An antibody Fv against glucose-inhibited division protein B

The starting design is an antibody Fv that sits across several strands and neighbouring loops of glucose-inhibited division protein B from Thioalkalivibrio, with its light chain reaching a helix. The structures and binding effects described here may be plausible, but all are computed and none is measured.

Target sequence: MQAERIRHAGPALAGALLGLVLMACGGETTAPVTLDQLSSSAAEFDGEMVEVTGRVQSFDDPRHYWIEDHPRNRVAISPDAAVADRVGEEVRLVGRFSYDPESGRSLEVNAEATAAANASH

Starting design: VH: QVQLVQSGAEVKKPGASVKVSCKAFGYTFTYYFIHWVRQAPGQGLEWVGWIRPSNGETNYAQKFQGRVTMTRDTSISTAYMELSRLRSDDTAVYYCARESPFLDNFDIWGQGTMVTVSS VL: DIQMTQSPSSVSASVGDRVTIACRASESIGESLNWYQQRPGKAPQLLIYAAKSLQSGVPSRFSGSGSGTDFTLTINSLQPEDFATYYCQQYRSDNFTFGGGTKLEIK

Here is the predicted structure of the unmutated complex.
Amino acid sequence: MQAERIRHAGPALAGALLGLVLMACGGETTAPVTLDQLSSSAAEFDGEMVEVTGRVQSFDDPRHYWIEDHPRNRVAISPDAAVADRVGEEVRLVGRFSYDPESGRSLEVNAEATAAANASH
Amino acid sequence: QVQLVQSGAEVKKPGASVKVSCKAFGYTFTYYFIHWVRQAPGQGLEWVGWIRPSNGETNYAQKFQGRVTMTRDTSISTAYMELSRLRSDDTAVYYCARESPFLDNFDIWGQGTMVTVSS
Amino acid sequence: DIQMTQSPSSVSASVGDRVTIACRASESIGESLNWYQQRPGKAPQLLIYAAKSLQSGVPSRFSGSGSGTDFTLTINSLQPEDFATYYCQQYRSDNFTFGGGTKLEIK
């Protein structure tokens, strides 16, 4: 008897059905990505839950925050509270990525998912 | 009205320097990167470099390393490009353009500044 | 630096024609490509960004396609105002390089 059979055929069927129902009710998969991927393939990730790392930067007028890497791939962050006390720090965030043709790349941070991701690292 | 307005045409001799200005109107100057792009007569566009106005950080095309300096004065919403040790093949129209944050495109361009380098 | 090669360097076409302009990157740039239109004596204007997205106000006869290293700008049913020079430009690296340009002339 193979662990493969449990994952694929028997318990996977029963567990997957229950897991699928629960996931369909509220869960989504989270894709681990880089800022480079979000910049070069933004349309592919539009609407997806992603986990991404970058350095927090801010601007005062209008007040807003983003994360960036070297060389300078940038994603705007909301809500402000997710990163406002972390300016200059490298952070790991989990949230819903959006790519809007007029306002560009943004991440709506999910505080609970972010806390969970950081606890497991 | 969002716009970038550049300084007037310049005529220089080889070996001199030129400093071109680019004044921003109608938007928050420090929010957007400013790029400089040049175009020799009858030729294509050539990227020179960018400046981040909020902190003065710069990045220059390798071809211009050591000859170009980009600065800004945030109190008057103005970016500058200075090119030193001018040669005749530096004769070009020099454009400033702002980079839209999070989209990485040049959405507003200055009118261009003709720099002529001749003996 | 990433090199951008445009072809053809010039093309003659008539009003109503379909024109295709190619742009090739020396290494993969994903979809990090812009297209600019430049009319004689004017500053360039953004036409297409992120390889495929039309800038606001750009007519739907313009389209962009491609990813990785090979990109195409297509103009369907040319209009008199479309006779200009077109430039691709990559933004994958911090050294924003342009293609050599394609001059579109009226036949």

Numbering runs sequentially along each chain. Heavy-chain CDR-H3 lays Phe102 and Leu103 against the strands, while CDR-H1 rests on target Phe59 and His64. Acidic and aromatic side chains from both antibody chains surround target Arg72. Light-chain Glu31 and Arg92 meet the target helix around Ser40. Each trial is compared with the parent, meaning the best design so far.

Trial 1 combines heavy-chain Pro101Asn and Phe102Asp. Pro101 only grazes target Arg74, but Phe102 nestles among target His64, Trp66, Arg74, Val75, Ala76 and Gly104, its backbone hydrogen-bonded to target Arg105. The variant ranks far lower and is dropped. It cannot be placed reliably on the target, so there are no new contacts to read. Burying a carboxylate where a ring sat is probably costly, though losing the proline may also loosen the loop.

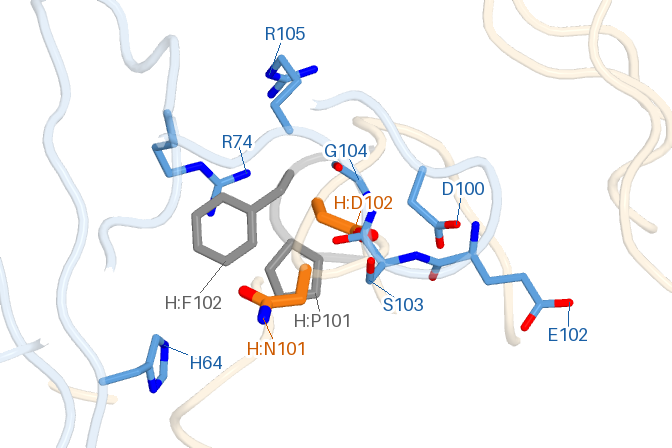
Heavy-chain Pro101Asn and Phe102Asp are laid onto the parent's pose near target His64, Arg74 and Arg105, with old side chains gray, new ones orange and target residues blue. These views use one predicted model apiece and draw its polar contacts as dashes; the discussion ignores those that don't recur across predictions.

Trial 2 makes heavy-chain Thr28Ser in CDR-H1, where the threonine leans on target Phe59 and hydrogen-bonds to the backbone of target Asp61. Predicted affinity is essentially unchanged, and the parent stays. Serine keeps the Phe59 contact without the hydrogen bond, which suggests that this bond contributes little.

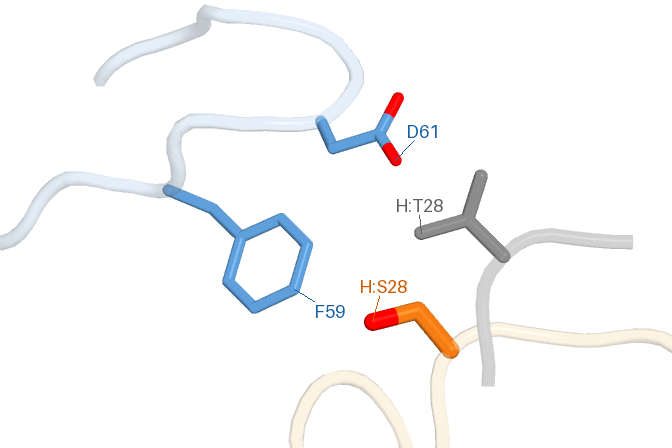
Heavy-chain Thr28Ser is shown beside target Phe59 and Asp61.

In trial 3, heavy-chain Tyr31Arg replaces a CDR-H1 ring lying against target Phe59 and His64. The variant ranks about level with the parent and is not kept. Arginine gives up Phe59 but touches and hydrogen-bonds to His64, so one interaction may offset the other.

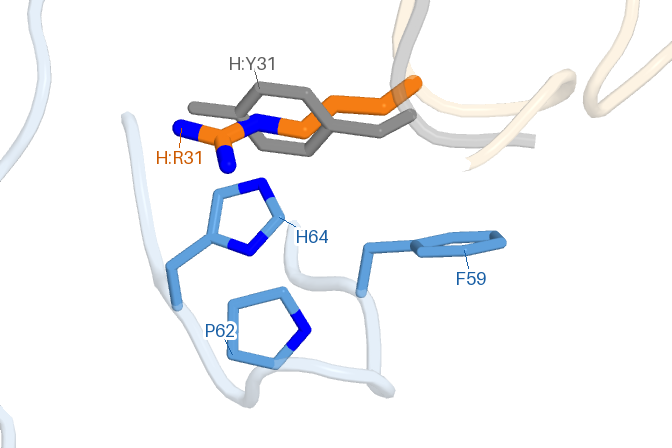
Heavy-chain Tyr31Arg is shown with target Phe59, Pro62 and His64.

Trial 4 is heavy-chain Glu99Gln, at a CDR-H3 residue that forms a salt bridge with target Arg72. There is no clear predicted gain or loss, and glutamate stays. Glutamine only brushes Arg72, heavy-chain Trp50 loses its contact with that arginine, and heavy-chain Thr28 loses its bond to target Asp61. However, the backbone of light-chain Tyr91 picks up a hydrogen bond to Arg72. With so many partners nearby, the arginine can apparently spare this salt bridge.

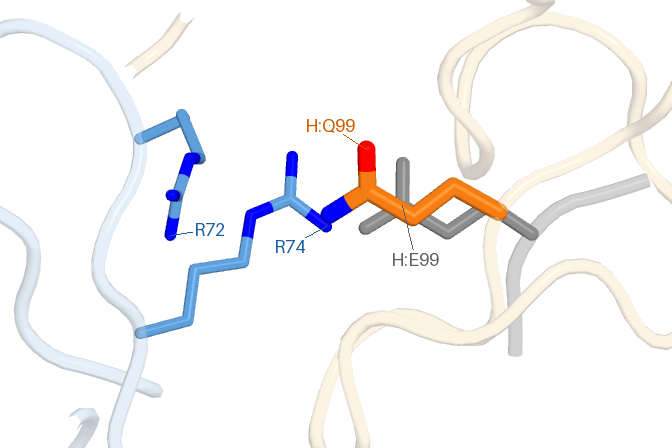
Heavy-chain Glu99Gln is shown near target Arg72 and Arg74.

Trial 5 pairs heavy-chain Arg52Trp with heavy-chain Phe102Thr. Arg52, in CDR-H2, makes a salt bridge to target Glu68, and Phe102 fills the site beside target Trp66. The pair is predicted to weaken binding and is set aside. Tryptophan lies against target Pro71 and Arg74, while threonine scarcely reaches target Gly104. Hydrogen bonds from heavy-chain Thr28 and light-chain Tyr49 to the target backbone also disappear. The emptied aromatic site is a likely cause, but its effect cannot be separated from that of the lost salt bridge.

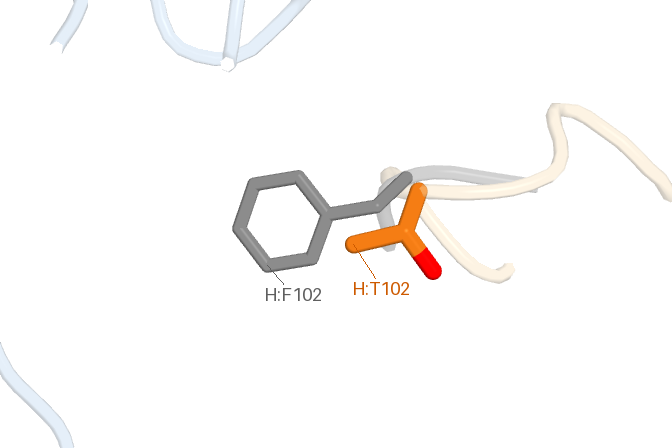
Heavy-chain Phe102Thr is shown with the parent laid onto the variant's pose.

Trial 6 makes heavy-chain Asp104Asn in CDR-H3, where the aspartate forms salt bridges with target Arg72 and Arg105. Predicted affinity increases, and this variant becomes the parent. Asparagine hydrogen-bonds to Arg105 and to the backbone of Arg72, while heavy-chain Thr28 loses its bond to target Asp61. An amide can donate as well as accept hydrogen bonds and is cheaper to strip of water than a carboxylate, which may outweigh the lost charge pairing.

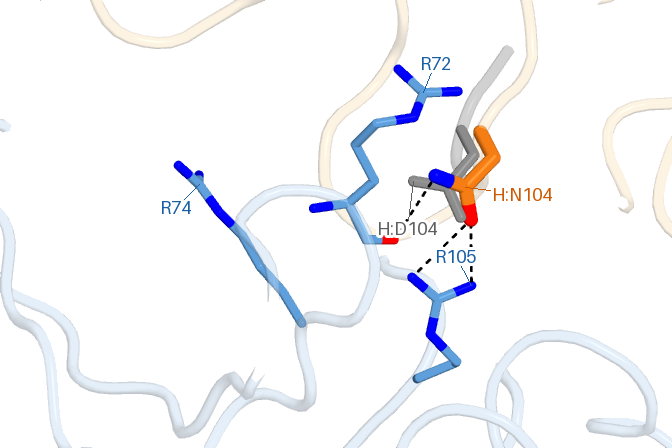
Heavy-chain Asp104Asn is shown among target Arg72, Arg74 and Arg105.

Trial 7 brings together heavy-chain Tyr31Asn and Leu103Glu. In this parent, Tyr31 touches target His64, and Leu103 rests on target Tyr99 and Gly104. The result is a large predicted loss, and neither swap is kept. No dependable pose emerges. A charge in place of the leucine's nonpolar contact could account for that, although this trial alone cannot divide the blame.

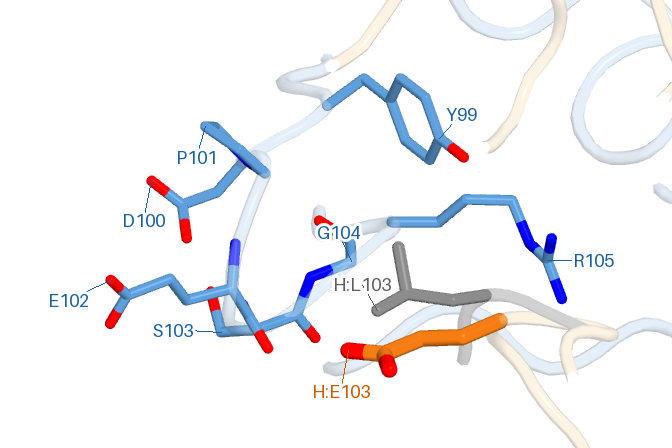
Heavy-chain Leu103Glu is laid onto the parent's pose beside the target segment from Tyr99 to Arg105.

Trial 8 changes CDR-H1 with heavy-chain Tyr31Ser and Phe33Tyr. Tyr31 contacts target His64, and Phe33 lies on target Pro71 and Arg72. The variant ranks lower, so the parent stands. Serine makes only glancing contacts with target Phe59, His64 and Arg74. The new tyrosine touches Pro71 and Arg74 and hydrogen-bonds to the Pro71 backbone. Target Arg72 trades its salt bridge with heavy-chain Glu99 for bonds to the backbones of light-chain Tyr91 and Ser93. Either the thinner packing at position 31 or this rearrangement could be responsible.

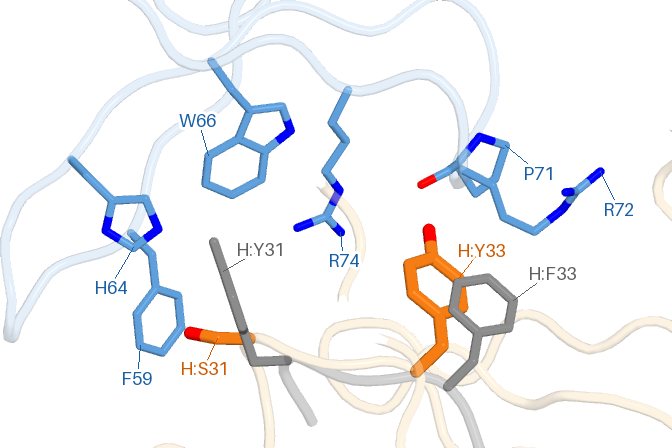
Heavy-chain Tyr31Ser and Phe33Tyr are shown with target Phe59, His64, Pro71, Arg72 and Arg74.

Trial 9 combines heavy-chain Phe102Arg and Asn104Glu. The phenylalanine sits on the strands around target Trp66, and the asparagine bonds to target Arg72 and Arg105. Predicted affinity decreases sharply, and the variant is dropped. Its placement is too uncertain to assign contacts. Arginine may be a poor substitute for the ring, and glutamate returns a charge to position 104 on a longer side chain, so both could contribute.

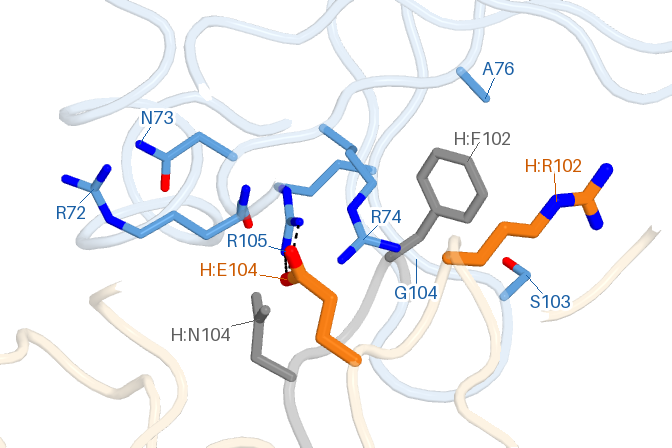
Heavy-chain Phe102Arg and Asn104Glu are shown near target Arg72, Arg74, Ala76 and Arg105.

Trial 10 takes heavy-chain Leu103Glu alone, replacing the leucine that lies on target Tyr99 and Gly104. It ranks far lower, and leucine stays. Again the complex has no trustworthy pose. This swap is therefore enough for a large predicted loss without the position 31 change of trial 7. The carboxylate would probably be poorly solvated against the tyrosine ring, and nearby target Asp100 and Glu102 may repel it.

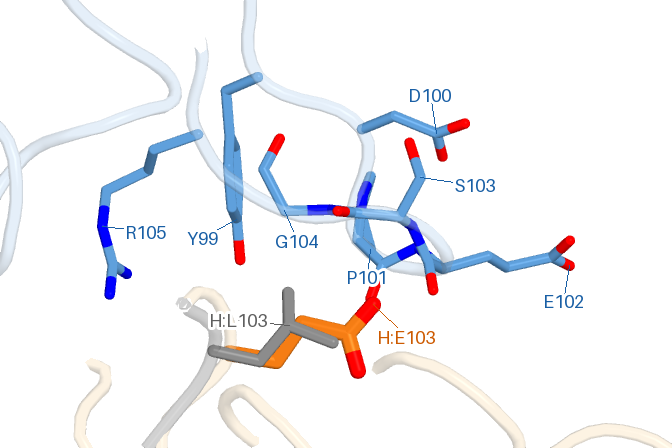
Heavy-chain Leu103Glu is shown with target Tyr99, Asp100, Glu102 and Gly104.

In trial 11, heavy-chain Phe102Tyr adds a hydroxyl to the ring lodged among target His64, Trp66 and Arg74 through Ala76. Predicted affinity holds about steady, and the parent is retained. Tyrosine preserves most of the packing and the backbone bonds to target Arg105, and it hydrogen-bonds to His64. Target Arg72, meanwhile, loses its contact with heavy-chain Phe33 and its salt bridge with heavy-chain Glu99. The site seems to accept either ring, with no net benefit from the hydroxyl.

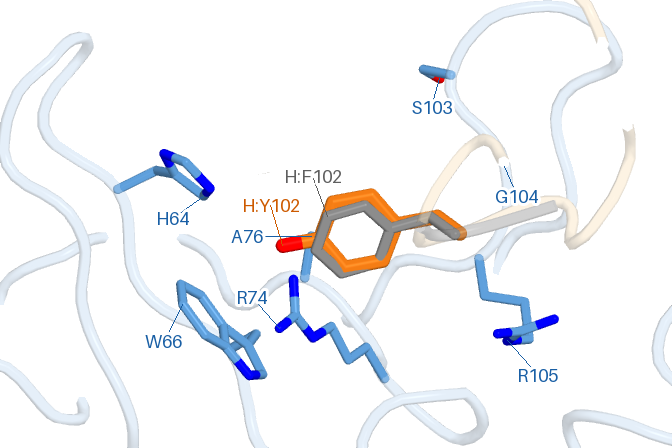
Heavy-chain Phe102Tyr is shown among target His64, Trp66, Arg74 and Arg105.

Trial 12 pairs heavy-chain Leu103Tyr with light-chain Arg92Leu. Leu103 contacts target Tyr99 and Gly104, while Arg92, in CDR-L3, forms a salt bridge with target Asp36 and touches target Ser40. Together they are predicted to weaken binding greatly, and neither is kept. The tyrosine packs and hydrogen-bonds along the target stretch from Tyr99 to Gly104, but the new leucine hardly reaches the helix. The Fv shifts, and heavy-chain Tyr31, Arg52 and Glu57 gain hydrogen bonds as heavy-chain Phe33 leaves target Pro71. The bulkier ring, the lost salt bridge or both may have displaced it, and added hydrogen bonds evidently need not mean a better fit.

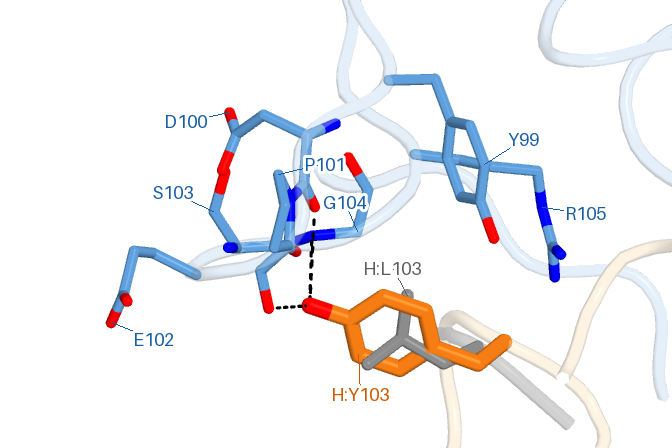
Heavy-chain Leu103Tyr is shown along the target segment from Tyr99 to Arg105.

Trial 13 makes light-chain Tyr49Met, at a framework residue that rests on target Pro101 and hydrogen-bonds to its backbone. The variant ranks higher and becomes the parent. Methionine keeps the proline contact without the hydrogen bond. A flexible nonpolar side chain may settle more easily against that ring, but the contacts alone do not explain the predicted gain.

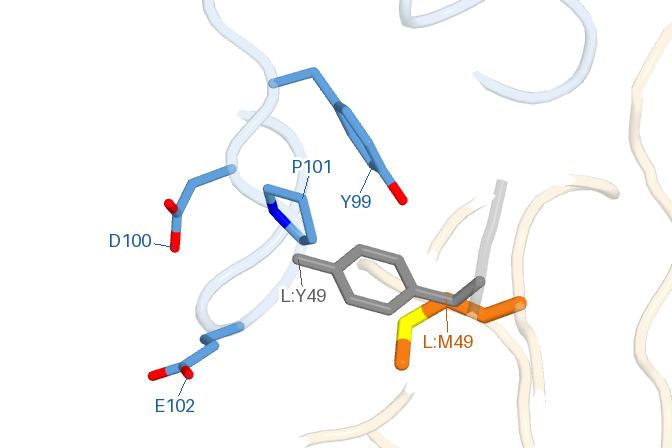
Light-chain Tyr49Met is shown beside target Tyr99, Asp100, Pro101 and Glu102.

Trial 14 combines heavy-chain Ser54Asp in CDR-H2 with light-chain Phe96Leu in CDR-L3. The serine has no consistent target contact, and the phenylalanine presses on target Arg72. The result is a large predicted gain, and both swaps are kept. Aspartate now touches target Phe59, while leucine only skims Arg72. Heavy-chain Pro101 comes to lie against Arg72, its backbone hydrogen-bonding to target Arg105 and the backbone of target Arg74. Elsewhere on the heavy chain, Thr28 leaves target Phe59, Tyr31 loses a hydrogen bond to target His64, and Arg52 loses its salt bridge to target Glu68. The smaller leucine may let CDR-H3 seat more closely, but neither swap is tested alone, so the credit belongs to the pair.

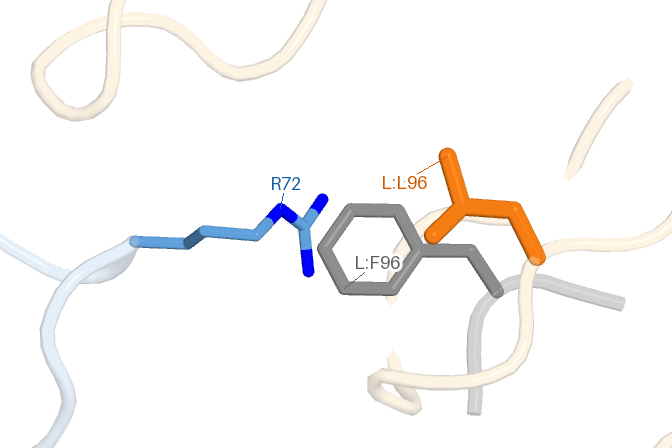
Light-chain Phe96Leu is shown next to target Arg72.

The best design of the series carries heavy-chain Ser54Asp and Asp104Asn with light-chain Tyr49Met and Phe96Leu. It ranks far higher than the start, and its interface is predicted with confidence.

Final design: VH: QVQLVQSGAEVKKPGASVKVSCKAFGYTFTYYFIHWVRQAPGQGLEWVGWIRPDNGETNYAQKFQGRVTMTRDTSISTAYMELSRLRSDDTAVYYCARESPFLNNFDIWGQGTMVTVSS VL: DIQMTQSPSSVSASVGDRVTIACRASESIGESLNWYQQRPGKAPQLLIMAAKSLQSGVPSRFSGSGSGTDFTLTINSLQPEDFATYYCQQYRSDNLTFGGGTKLEIK

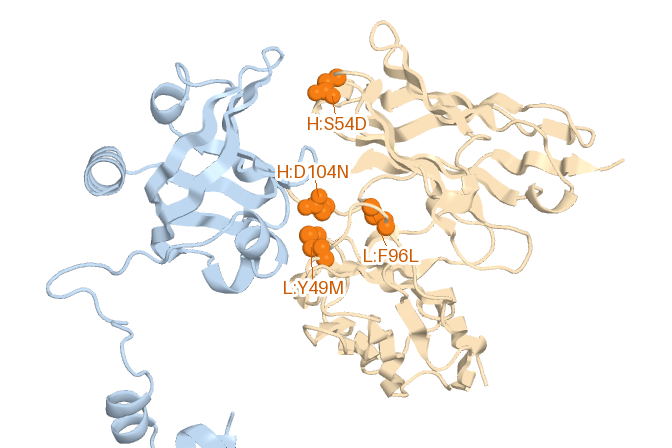
The whole final complex is shown with the target pale blue, the binder pale orange and the side chains that differ from the start as orange spheres.

Against this target, the predictions favor an interface carried by heavy-chain CDR-H3. That means phenylalanine or tyrosine at 102 beside target Trp66, leucine at 103 on target Tyr99, and a neutral amide at 104, with the backbone of Pro101 and Phe102 bonding to target Arg74 and Arg105. They also favor methionine at light-chain 49 against target Pro101, and leucine at light-chain 96 together with aspartate at heavy-chain 54. The best design keeps salt bridges from heavy-chain Glu99 and light-chain Asp94 to target Arg72, and from light-chain Arg92 to target Asp36, although the charge at heavy-chain 99 appears dispensable. Serine at heavy-chain 28 and arginine at heavy-chain 31 are also tolerated.

The clearest thing to avoid is glutamate at heavy-chain 103. On the weaker evidence of paired swaps, the predictions also disfavor small or charged residues at heavy-chain 102, serine at heavy-chain 31 with tyrosine at 33, and a bulky ring at heavy-chain 103 combined with the loss of light-chain Arg92.